The target was a nuclear transport factor 2 family protein from the Terrabacteria group.

Target sequence: MKLEVMYHCGNAPKMERVIDLTIALSKKDIDTVKTHVREDFTWKIVGENHVVKLEQLSQTLTTKPQILELIVKNALSHGKGAMCEGIMTFNNGLTYEFCNIVQFVNTAKDALIKEAHTYFIKT

Starting antibody Fv, numbered sequentially within each chain: VH: QVQLVQSGAEVKKPGASVKVSCKASGYTFIYDLMNWMRQAPGQGLEWMGWIIPRNGLTTYADKFQGRVTFTLDTSISTAYMELSRLRSDDTAVYYCARASTRSLFDALDYWGQGTLVTVSS VL: DVVMTQSPLSLPVTLGQPASISCRSSQSLLFYDGNTYLHWYLQKPGQSPQLLIYLASKRASGVPDRFSGSGSGTDFTLKISRVEAEDVGVYYCMQFFDVPTTFGQGTKLEIK

Folding the sequences together gives this model.
């Protein structure tokens, strides 16, 4: 997977966390995803109107096309929330703008992510 | 109006190579994937791969990996498919087709007229 | 690879009667955006294939409304409400969900 992160490094740990989760999901790296999220983690894919629980994650990702290129254009955080947005190109040639929005369980730097919402817009 | 015009029929011997051209008109060439398919006599359609005109990235079906090459000349809006080390079972009609990425979600909305390649000893 | 299976492979039909063609994929074609990446094509005798239906159910421009597509997940249907002589040819379903992109075997529609 080709990766470009246009966000500039700083003291923004929750922005780094949502970016790291996005990269891990894009690579289908279940082990890394598990280090970021709670056992009761839910992932809502808003376009599908479908909620994926952590125990379903491997099956869900296995049936999806691989991502060839991930571009992270922006990230923001506030309180328990963080988001990043950018572009994904899949190995079937489809390209999407995306936004991943996460909620942490608390404001600590090492807090686990309780839920994520992902939007995909065809471009 | 969108049009894809392919080069004419070819007769080749086993072991040779063939290069089929596909000239596009009526749309902006770099925005849509160019796909290549073939159809052996009396058989169904078989996908060979695609090329992204904007950046030249290619994807080939495993069956053709190592024998097929897709190229572009964007100055004349033309795509090329070259198949090497031809065998008799490569005898087929070869098609180019546009994947309408922006409006039809990569459906193949316009096809070339086809190019018959006959491989015979 | 995603395997596409069509039935029937041969479909003799009387003019003016309905026709139905089935297509099954070996996995779901539902993508993250909520769309189902299944397309239908018709290849008339001696011609290049032409797009009929995209995203399982949407008619391409210029396709008569007697053609309709339905289905989701893994099971899909193309229907012709009243077959006309110009509908003769081979119908293909195609997935553009995963690489390699694959076609069904084709369904040859003929007038009895």
């Amino acid at each position: 997977m080709k990766l470009e992160v246009m966000y500039h490094c700083g003291n923004a740990p929750k922005m780094e966390r949502v970016i790291d989760l996005t990269i891990a999901l894009s690579k289908k790296d279940i082990d890394t995803v598990k280090t970021h999220v709670r056992e009761d983690f839910t992932w809502k894919i808003v376009g599908e109107n479908h909620v994926v629980k952590l125990e379903q994650l491997s099956q869900t990702l296995t049936t999806k096309p691989q991502i060839l290129e991930l571009i992270v254009k922006n990230a923001l955080s506030h309180g328990k929330g963080a988001m990043c947005e950018g572009i994904m190109t899949f190995n079937n040639g489809l390209t999407y703008e995306f936004c991943n929005i996460v909620q942490f369980v608390n404001t600590a730097k090492d807090a686990l992510i309780k839920e994520a919402h992902t939007y995909f817009i065809k471009t | 109006q969108v049009q894809l015009v392919q080069s004419g029929a070819e007769v080749k011997k086993p072991g040779a190579s063939v290069k089929v051209s596909c000239k596009a008109s009526g749309y902006t060439f770099i925005y849509d994937l160019m796909n290549w398919m073939r159809q052996a006599p009396g058989q169904g359609l078989e996908w060979m791969g695609w090329i992204i005109p904007r950046n030249g990235l290619t994807t080939y079906a495993d069956k053709f990996q190592g024998r097929v090459t897709f190229t572009l000349d964007t100055s004349i809006s033309t795509a090329y498919m070259e198949l090497s080390r031809l065998r008799s079972d490569d005898t087929a009609v070869y098609y180019c087709a546009r994947a309408s990425t922006r409006s039809l979600f990569d459906a193949l909305d316009y096809w070339g007229q086809g190019t018959l390649v006959t491989v015979s000893s | 690879d995603v395997v596409m299976t069509q039935s029937p492979l041969s479909l003799p039909v009387t003019l003016g009667q309905p026709a139905s063609i089935s297509c099954r994929s070996s996995q779901s074609l539902l993508f993250y955006d909520g769309n189902t990446y299944l397309h239908w094509y018709l290849q008339k005798p001696g011609q290049s294939p032409q797009l009929l239906i995209y995203l399982a159910s949407k008619r391409a421009s210029g396709v008569p409304d007697r053609f309709s597509g339905s289905g989701s997940g893994t099971d899909f249907t193309l229907k012709i409400s009243r077959v006309e002589a110009e509908d003769v040819g081979v119908y293909y379903c195609m997935q553009f969900f995963d690489v390699p992109t694959t076609f069904g075997q084709g369904t040859k529609l003929e007038i009895k």

Every structure and every effect on binding described here was predicted by computation, not measured.

## Variant 1: light-chain F31→K

Light-chain F31, in CDR-L1, rested against target P65, F90, L94 and Y96 in the starting design, which was the first baseline. F31→K was predicted to impair binding severely and was discarded. The lysine could not be placed reliably, so its contacts were unknown. A positive charge was probably a poor match for this largely hydrophobic patch.

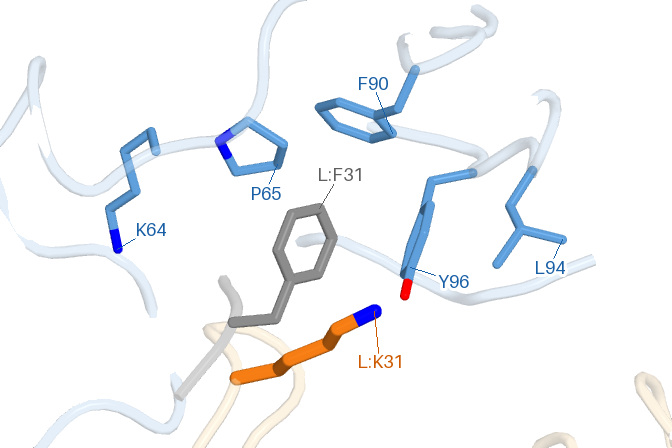
Light-chain F31→K, with the old side chain in gray, the new one in orange, and target K64, P65, F90, L94 and Y96 in blue. Here and below, any dashes link polar atoms that lie close in one sampled model; the discussion ignores those that don't recur across predictions.

## Variant 2: heavy-chain I52→K

Heavy-chain I52, in CDR-H2, had no consistent contact with the target. With I52→K the modelled interaction got stronger, and this variant became the baseline. The lysine formed a hydrogen bond to T89 on a target strand. Its long, amine-tipped side chain apparently reached a polar partner that isoleucine could not use.

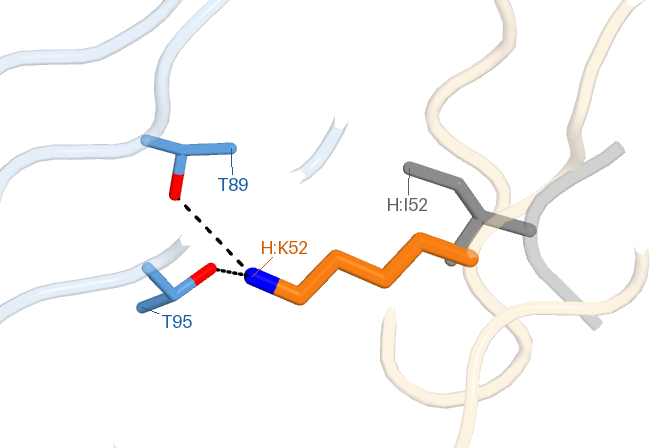
Heavy-chain I52→K beside target T89 and T95.

## Variant 3: light-chain V99→L

The mutation V99→L enlarged a light-chain CDR-L3 residue that lay against the target loop residues N91 and N92. The variant scored far below the baseline, so valine stayed. Leucine touched the same asparagines, and the contacts alone did not explain the drop. One possibility was that the loop left little room for extra bulk.

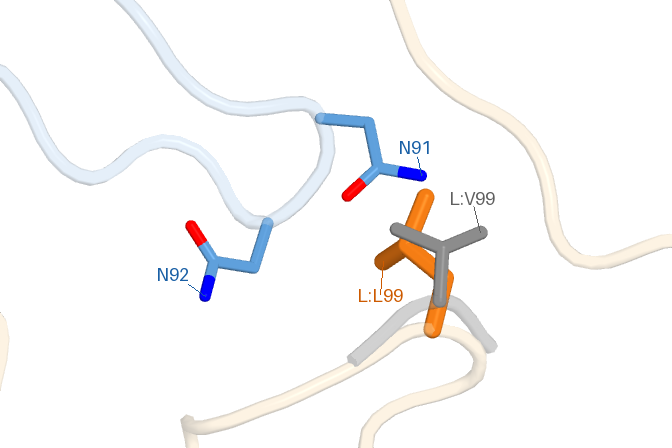
Light-chain V99→L with target N91 and N92.

## Variant 4: heavy-chain L57→M / light-chain V99→A

This variant paired heavy-chain L57→M, at a CDR-H2 position touching target L68, with light-chain V99→A, beside target N91 and N92. It outperformed the baseline in silico, and both mutations were carried forward.

The methionine lay against target E69, while the alanine touched target N91 and hydrogen-bonded to it through its own backbone. Elsewhere in the light chain, the F96 backbone gained a hydrogen bond to target N92 and D98 gained one to target N91, although F31 lost contact with target L94. A smaller residue at position 99 may have let CDR-L3 settle against the target loop, but neither mutation was tested alone, so neither could be given the credit.

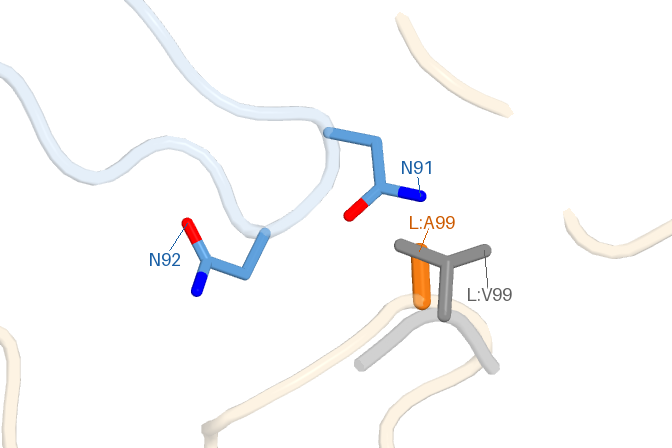
Light-chain V99→A with target N91 and N92.

## Variant 5: heavy-chain T59→H

Heavy-chain T59, in CDR-H2, only grazed target L68 and N91. T59→H was predicted to improve binding and joined the baseline. Histidine made fuller contact with both residues, which suggested that its ring filled a space the shorter threonine had left open.

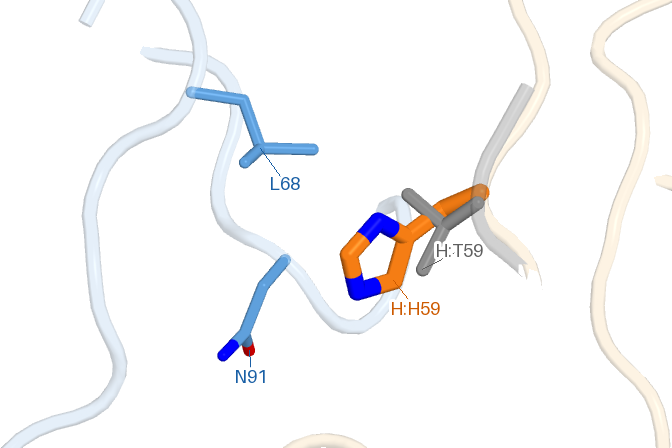
Heavy-chain T59→H near target L68 and N91.

## Variant 6: light-chain D98→M

Light-chain D98, in CDR-L3, touched target P65 and hydrogen-bonded to target N91. The D98→M variant scored above the baseline and replaced it. Methionine gave up the hydrogen bond and lay along target K64 and P65, and the contact between heavy-chain M57 and target E69 registered again. A flexible, nonpolar side chain plausibly suited the proline ring and the hydrocarbon stem of the lysine well enough to outweigh the lost bond.

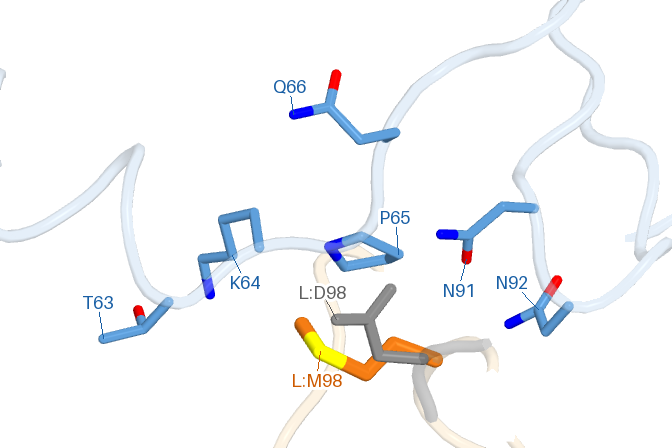
Light-chain D98→M with target T63 to Q66, N91 and N92.

## Variant 7: heavy-chain W50→Q

Heavy-chain W50, in CDR-H2, covered target L68, N91, N92 and G93 and hydrogen-bonded to the N91 backbone. After W50→Q the modelled interaction got much weaker, and tryptophan was retained.

Glutamine only brushed target N92 and G93. Its heavy-chain neighbours also suffered: K52 lost a hydrogen bond it had been making to target T95, M57 parted from target E69, and H59 from target L68. The broad indole ring therefore seemed both to supply contact surface and to hold the rest of CDR-H2 in position.

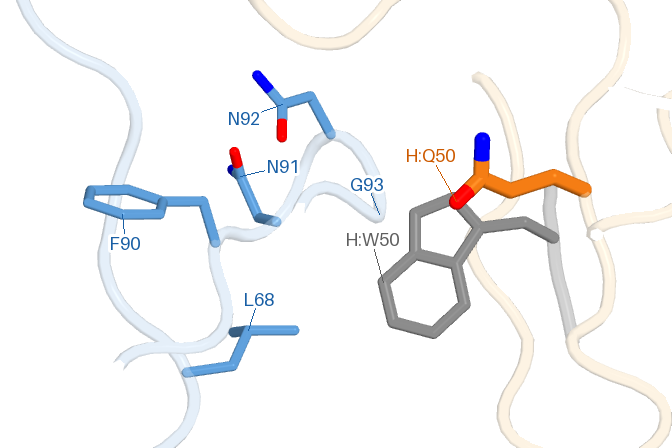
Heavy-chain W50→Q with target L68 and F90 to G93.

## Variant 8: light-chain F31→S

In the current baseline, light-chain F31 contacted target P65, F90 and Y96. The F31→S variant underperformed by a wide margin in silico and was set aside. Serine hydrogen-bonded to Y96 but no longer reached P65 or F90. Light-chain Y32 lost its contact with target W43 and its backbone hydrogen bond with target E48, and light-chain F97 lost target K64. The new bond evidently could not compensate for an underfilled patch and a disturbed CDR-L1.

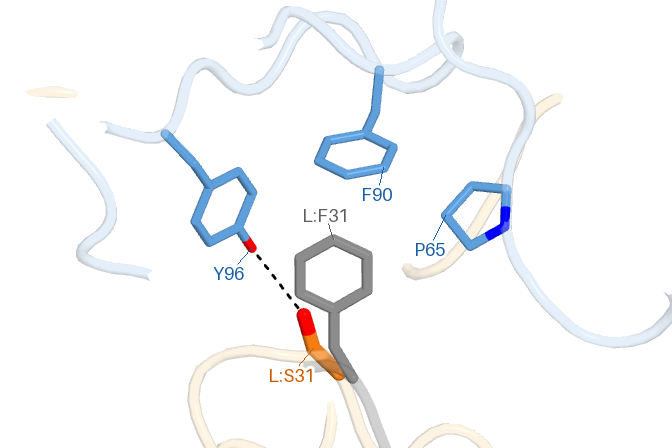
Light-chain F31→S with target P65, F90 and Y96.

## Variant 9: light-chain G34→N / A99→N

Light-chain G34→N / A99→N altered CDR-L1 and CDR-L3 together. The glycine had shared a backbone-to-backbone hydrogen bond with target G47, and the alanine had touched and hydrogen-bonded to target N91. The pair was predicted to impair binding greatly, and neither mutation was kept.

Light-chain N34 barely reached G47, and N99 touched N91 without the hydrogen bond. Light-chain L30 lost target E48, while Y32 lost its backbone bond with E48 and its contact with target F90. Both sites may have needed small residues for a close backbone approach, though this variant could not separate their effects.

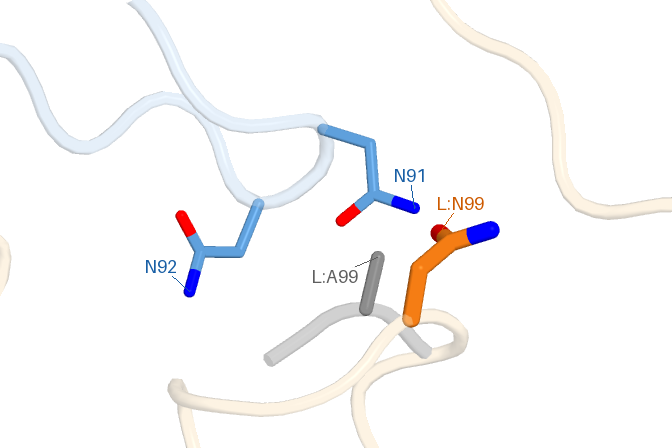
Light-chain A99→N with target N91 and N92.

## Variant 10: light-chain F31→Q

Light-chain F31→Q put a neutral amide in place of the ring that met target P65, F90 and Y96. Predicted binding was essentially unchanged, and the baseline kept phenylalanine.

Glutamine lay against target Y96 and F120. Heavy-chain D106 gained contact with target K122, and light-chain D33 with target F120. In exchange, light-chain Q27 no longer rested on target T63, and the backbone bonds from light-chain Y32 to target E48 and from light-chain F96 to target N92 disappeared. The gains appeared to offset the losses, so an aromatic ring was not the only workable choice here.

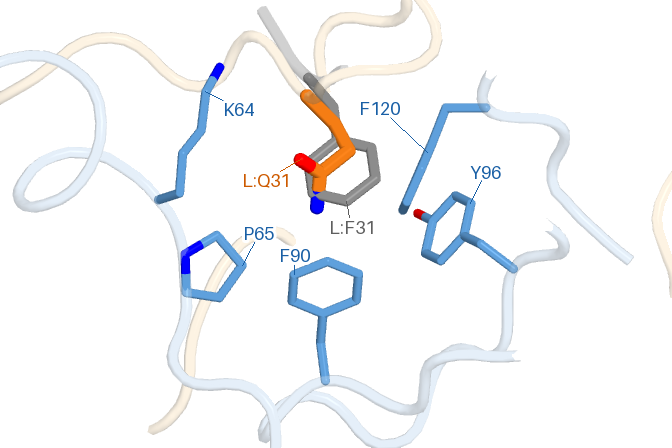
Light-chain F31→Q with target K64, P65, F90, Y96 and F120.

## Variant 11: light-chain Y32→L

Light-chain Y32, in CDR-L1, nestled among target W43, I45, K64, F90 and F120, its backbone hydrogen-bonded to that of target E48. Y32→L weakened the modelled interaction and was not adopted. Leucine kept most of these neighbours but lost W43 and the E48 bond, and light-chain F97 separated from target K64. Hydrophobicity alone seemed insufficient, with the longer, flatter tyrosine fitting the site more fully.

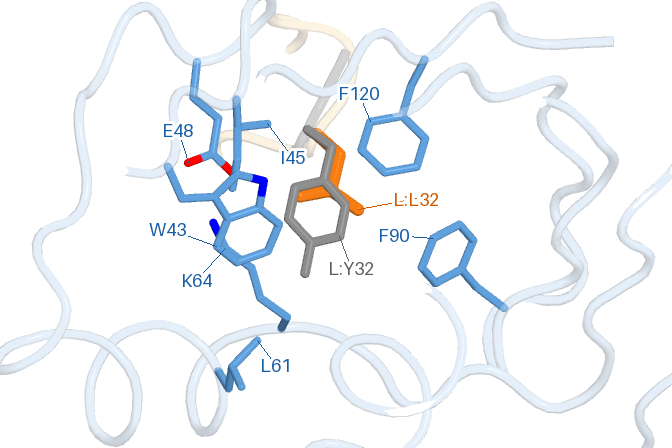
Light-chain Y32→L among target W43, I45, E48, L61, K64, F90 and F120.

## Variant 12: light-chain F31→A / F97→Y

Light-chain F31→A / F97→Y removed the ring touching target P65, F90 and Y96 and added a hydroxyl to a CDR-L3 ring touching target K64 and P65. The variant scored below the baseline, which stayed in place.

Tyrosine kept the P65 contact and an existing backbone bond to target N92, and traded K64 for a hydrogen bond to the target T63 backbone. Alanine made only glancing contact with target E48 and Y96, and light-chain Y32 again lost target W43 and the E48 bond. The resemblance to F31→S pointed toward the alanine as a cause, but the separate effect of each mutation remained unknown.

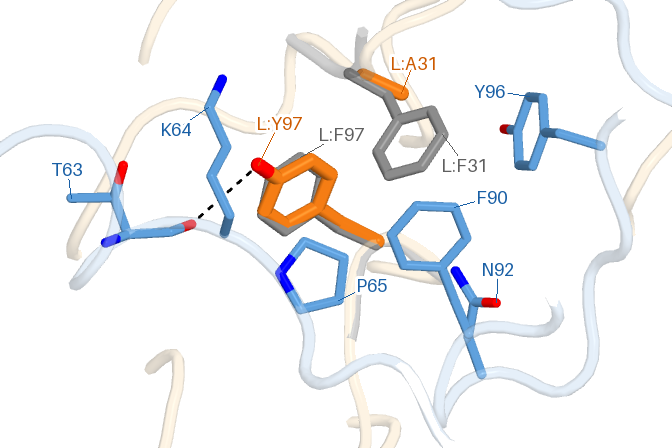
Light-chain F31→A / F97→Y with target T63, K64, P65, F90, N92 and Y96.

## Variant 13: light-chain F31→I

Light-chain F31→I offered a branched aliphatic side chain where the ring had met target P65, F90 and Y96. The modelled interaction became far weaker, and the mutation was dropped. Isoleucine kept only P65. Light-chain Y32 lost target W43, and its backbone-to-backbone bond with target E48 gave way to a different hydrogen bond to that residue. Light-chain F96 also lost its bond to target N92. Since glutamine had been tolerated, reach and shape probably mattered more here than hydrophobicity alone.

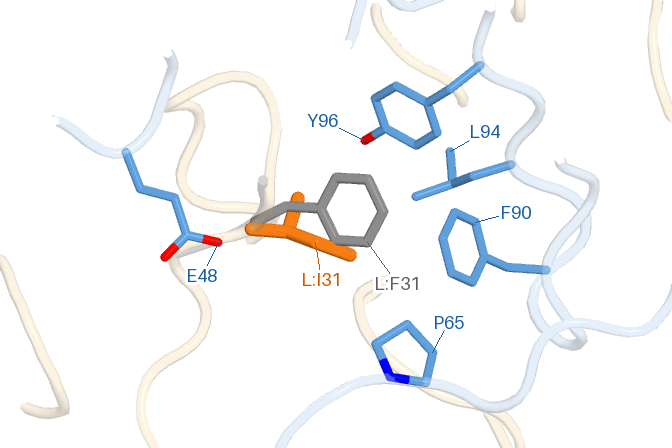
Light-chain F31→I with target E48, P65, F90, L94 and Y96.

## Variant 14: light-chain A99→N

Light-chain A99→N, now on its own, replaced the alanine that touched target N91 and bonded to it through the backbone. The variant underperformed the baseline in silico, so alanine remained. Asparagine still touched N91 and hydrogen-bonded to its backbone. However, heavy-chain W50 lost contact with target L68 and N91, and its hydrogen bond moved from the N91 backbone to that of N92. Consistent with the leucine result, a larger residue here seemed to crowd the place where both chains met the target loop.

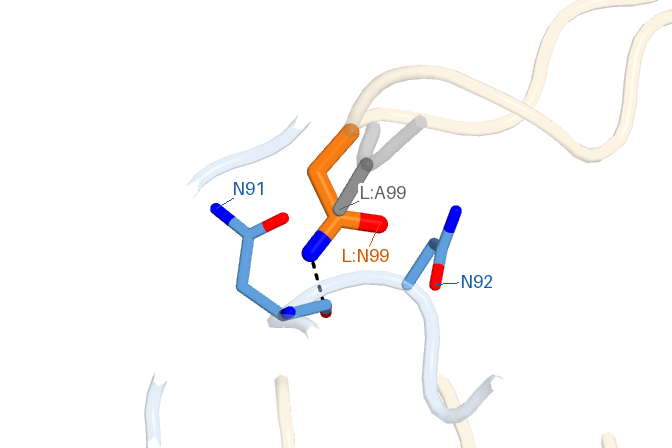
The single mutation light-chain A99→N beside target N91 and N92.

## The final design

The best design was variant 6, carrying heavy-chain I52→K / L57→M / T59→H and light-chain D98→M / V99→A. It scored far above the starting design in silico, and its interface was predicted with confidence.

Final sequence: VH: QVQLVQSGAEVKKPGASVKVSCKASGYTFIYDLMNWMRQAPGQGLEWMGWIKPRNGMTHYADKFQGRVTFTLDTSISTAYMELSRLRSDDTAVYYCARASTRSLFDALDYWGQGTLVTVSS VL: DVVMTQSPLSLPVTLGQPASISCRSSQSLLFYDGNTYLHWYLQKPGQSPQLLIYLASKRASGVPDRFSGSGSGTDFTLKISRVEAEDVGVYYCMQFFMAPTTFGQGTKLEIK

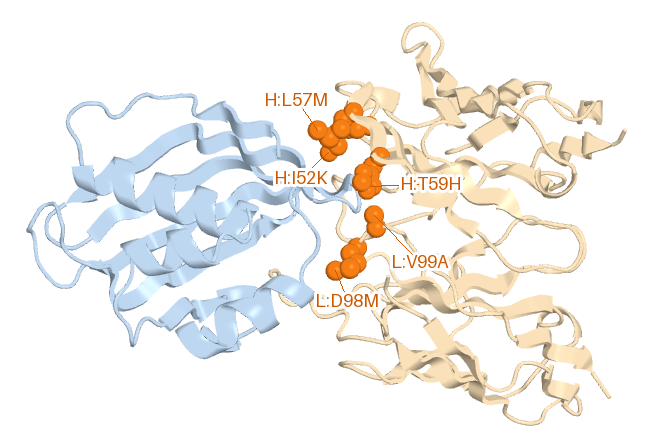
The final complex, with the target in pale blue, the binder in pale orange and the side chains that differ from the start as orange spheres.

## What the target wanted from a binder

The predictions favored an interface carried by aromatic residues: heavy-chain W50 across target N91 to G93, light-chain Y32 among target W43, I45, F90 and F120, and light-chain F31 against target P65, F90 and Y96. Of the replacements tried for F31, only glutamine held level.

Around these anchors, they favored side chains long enough to reach nearby partners: lysine at heavy-chain 52 for hydrogen bonds, finally to target T95 and the G93 backbone; histidine at heavy-chain 59 against target L68 and N91; and methionine at light-chain 98 along target K64 and P65. Where the binder's backbone approached the target, small residues fared best, namely light-chain G34 and A99, although G34 was changed only within a pair and A99 arrived together with heavy-chain M57.

The models argued against shrinking heavy-chain W50 or light-chain Y32, placing lysine, serine or isoleucine at light-chain 31, and putting leucine or asparagine at light-chain 99. A new hydrogen bond did not rescue predicted binding in variants where neighbouring anchors lost their contacts.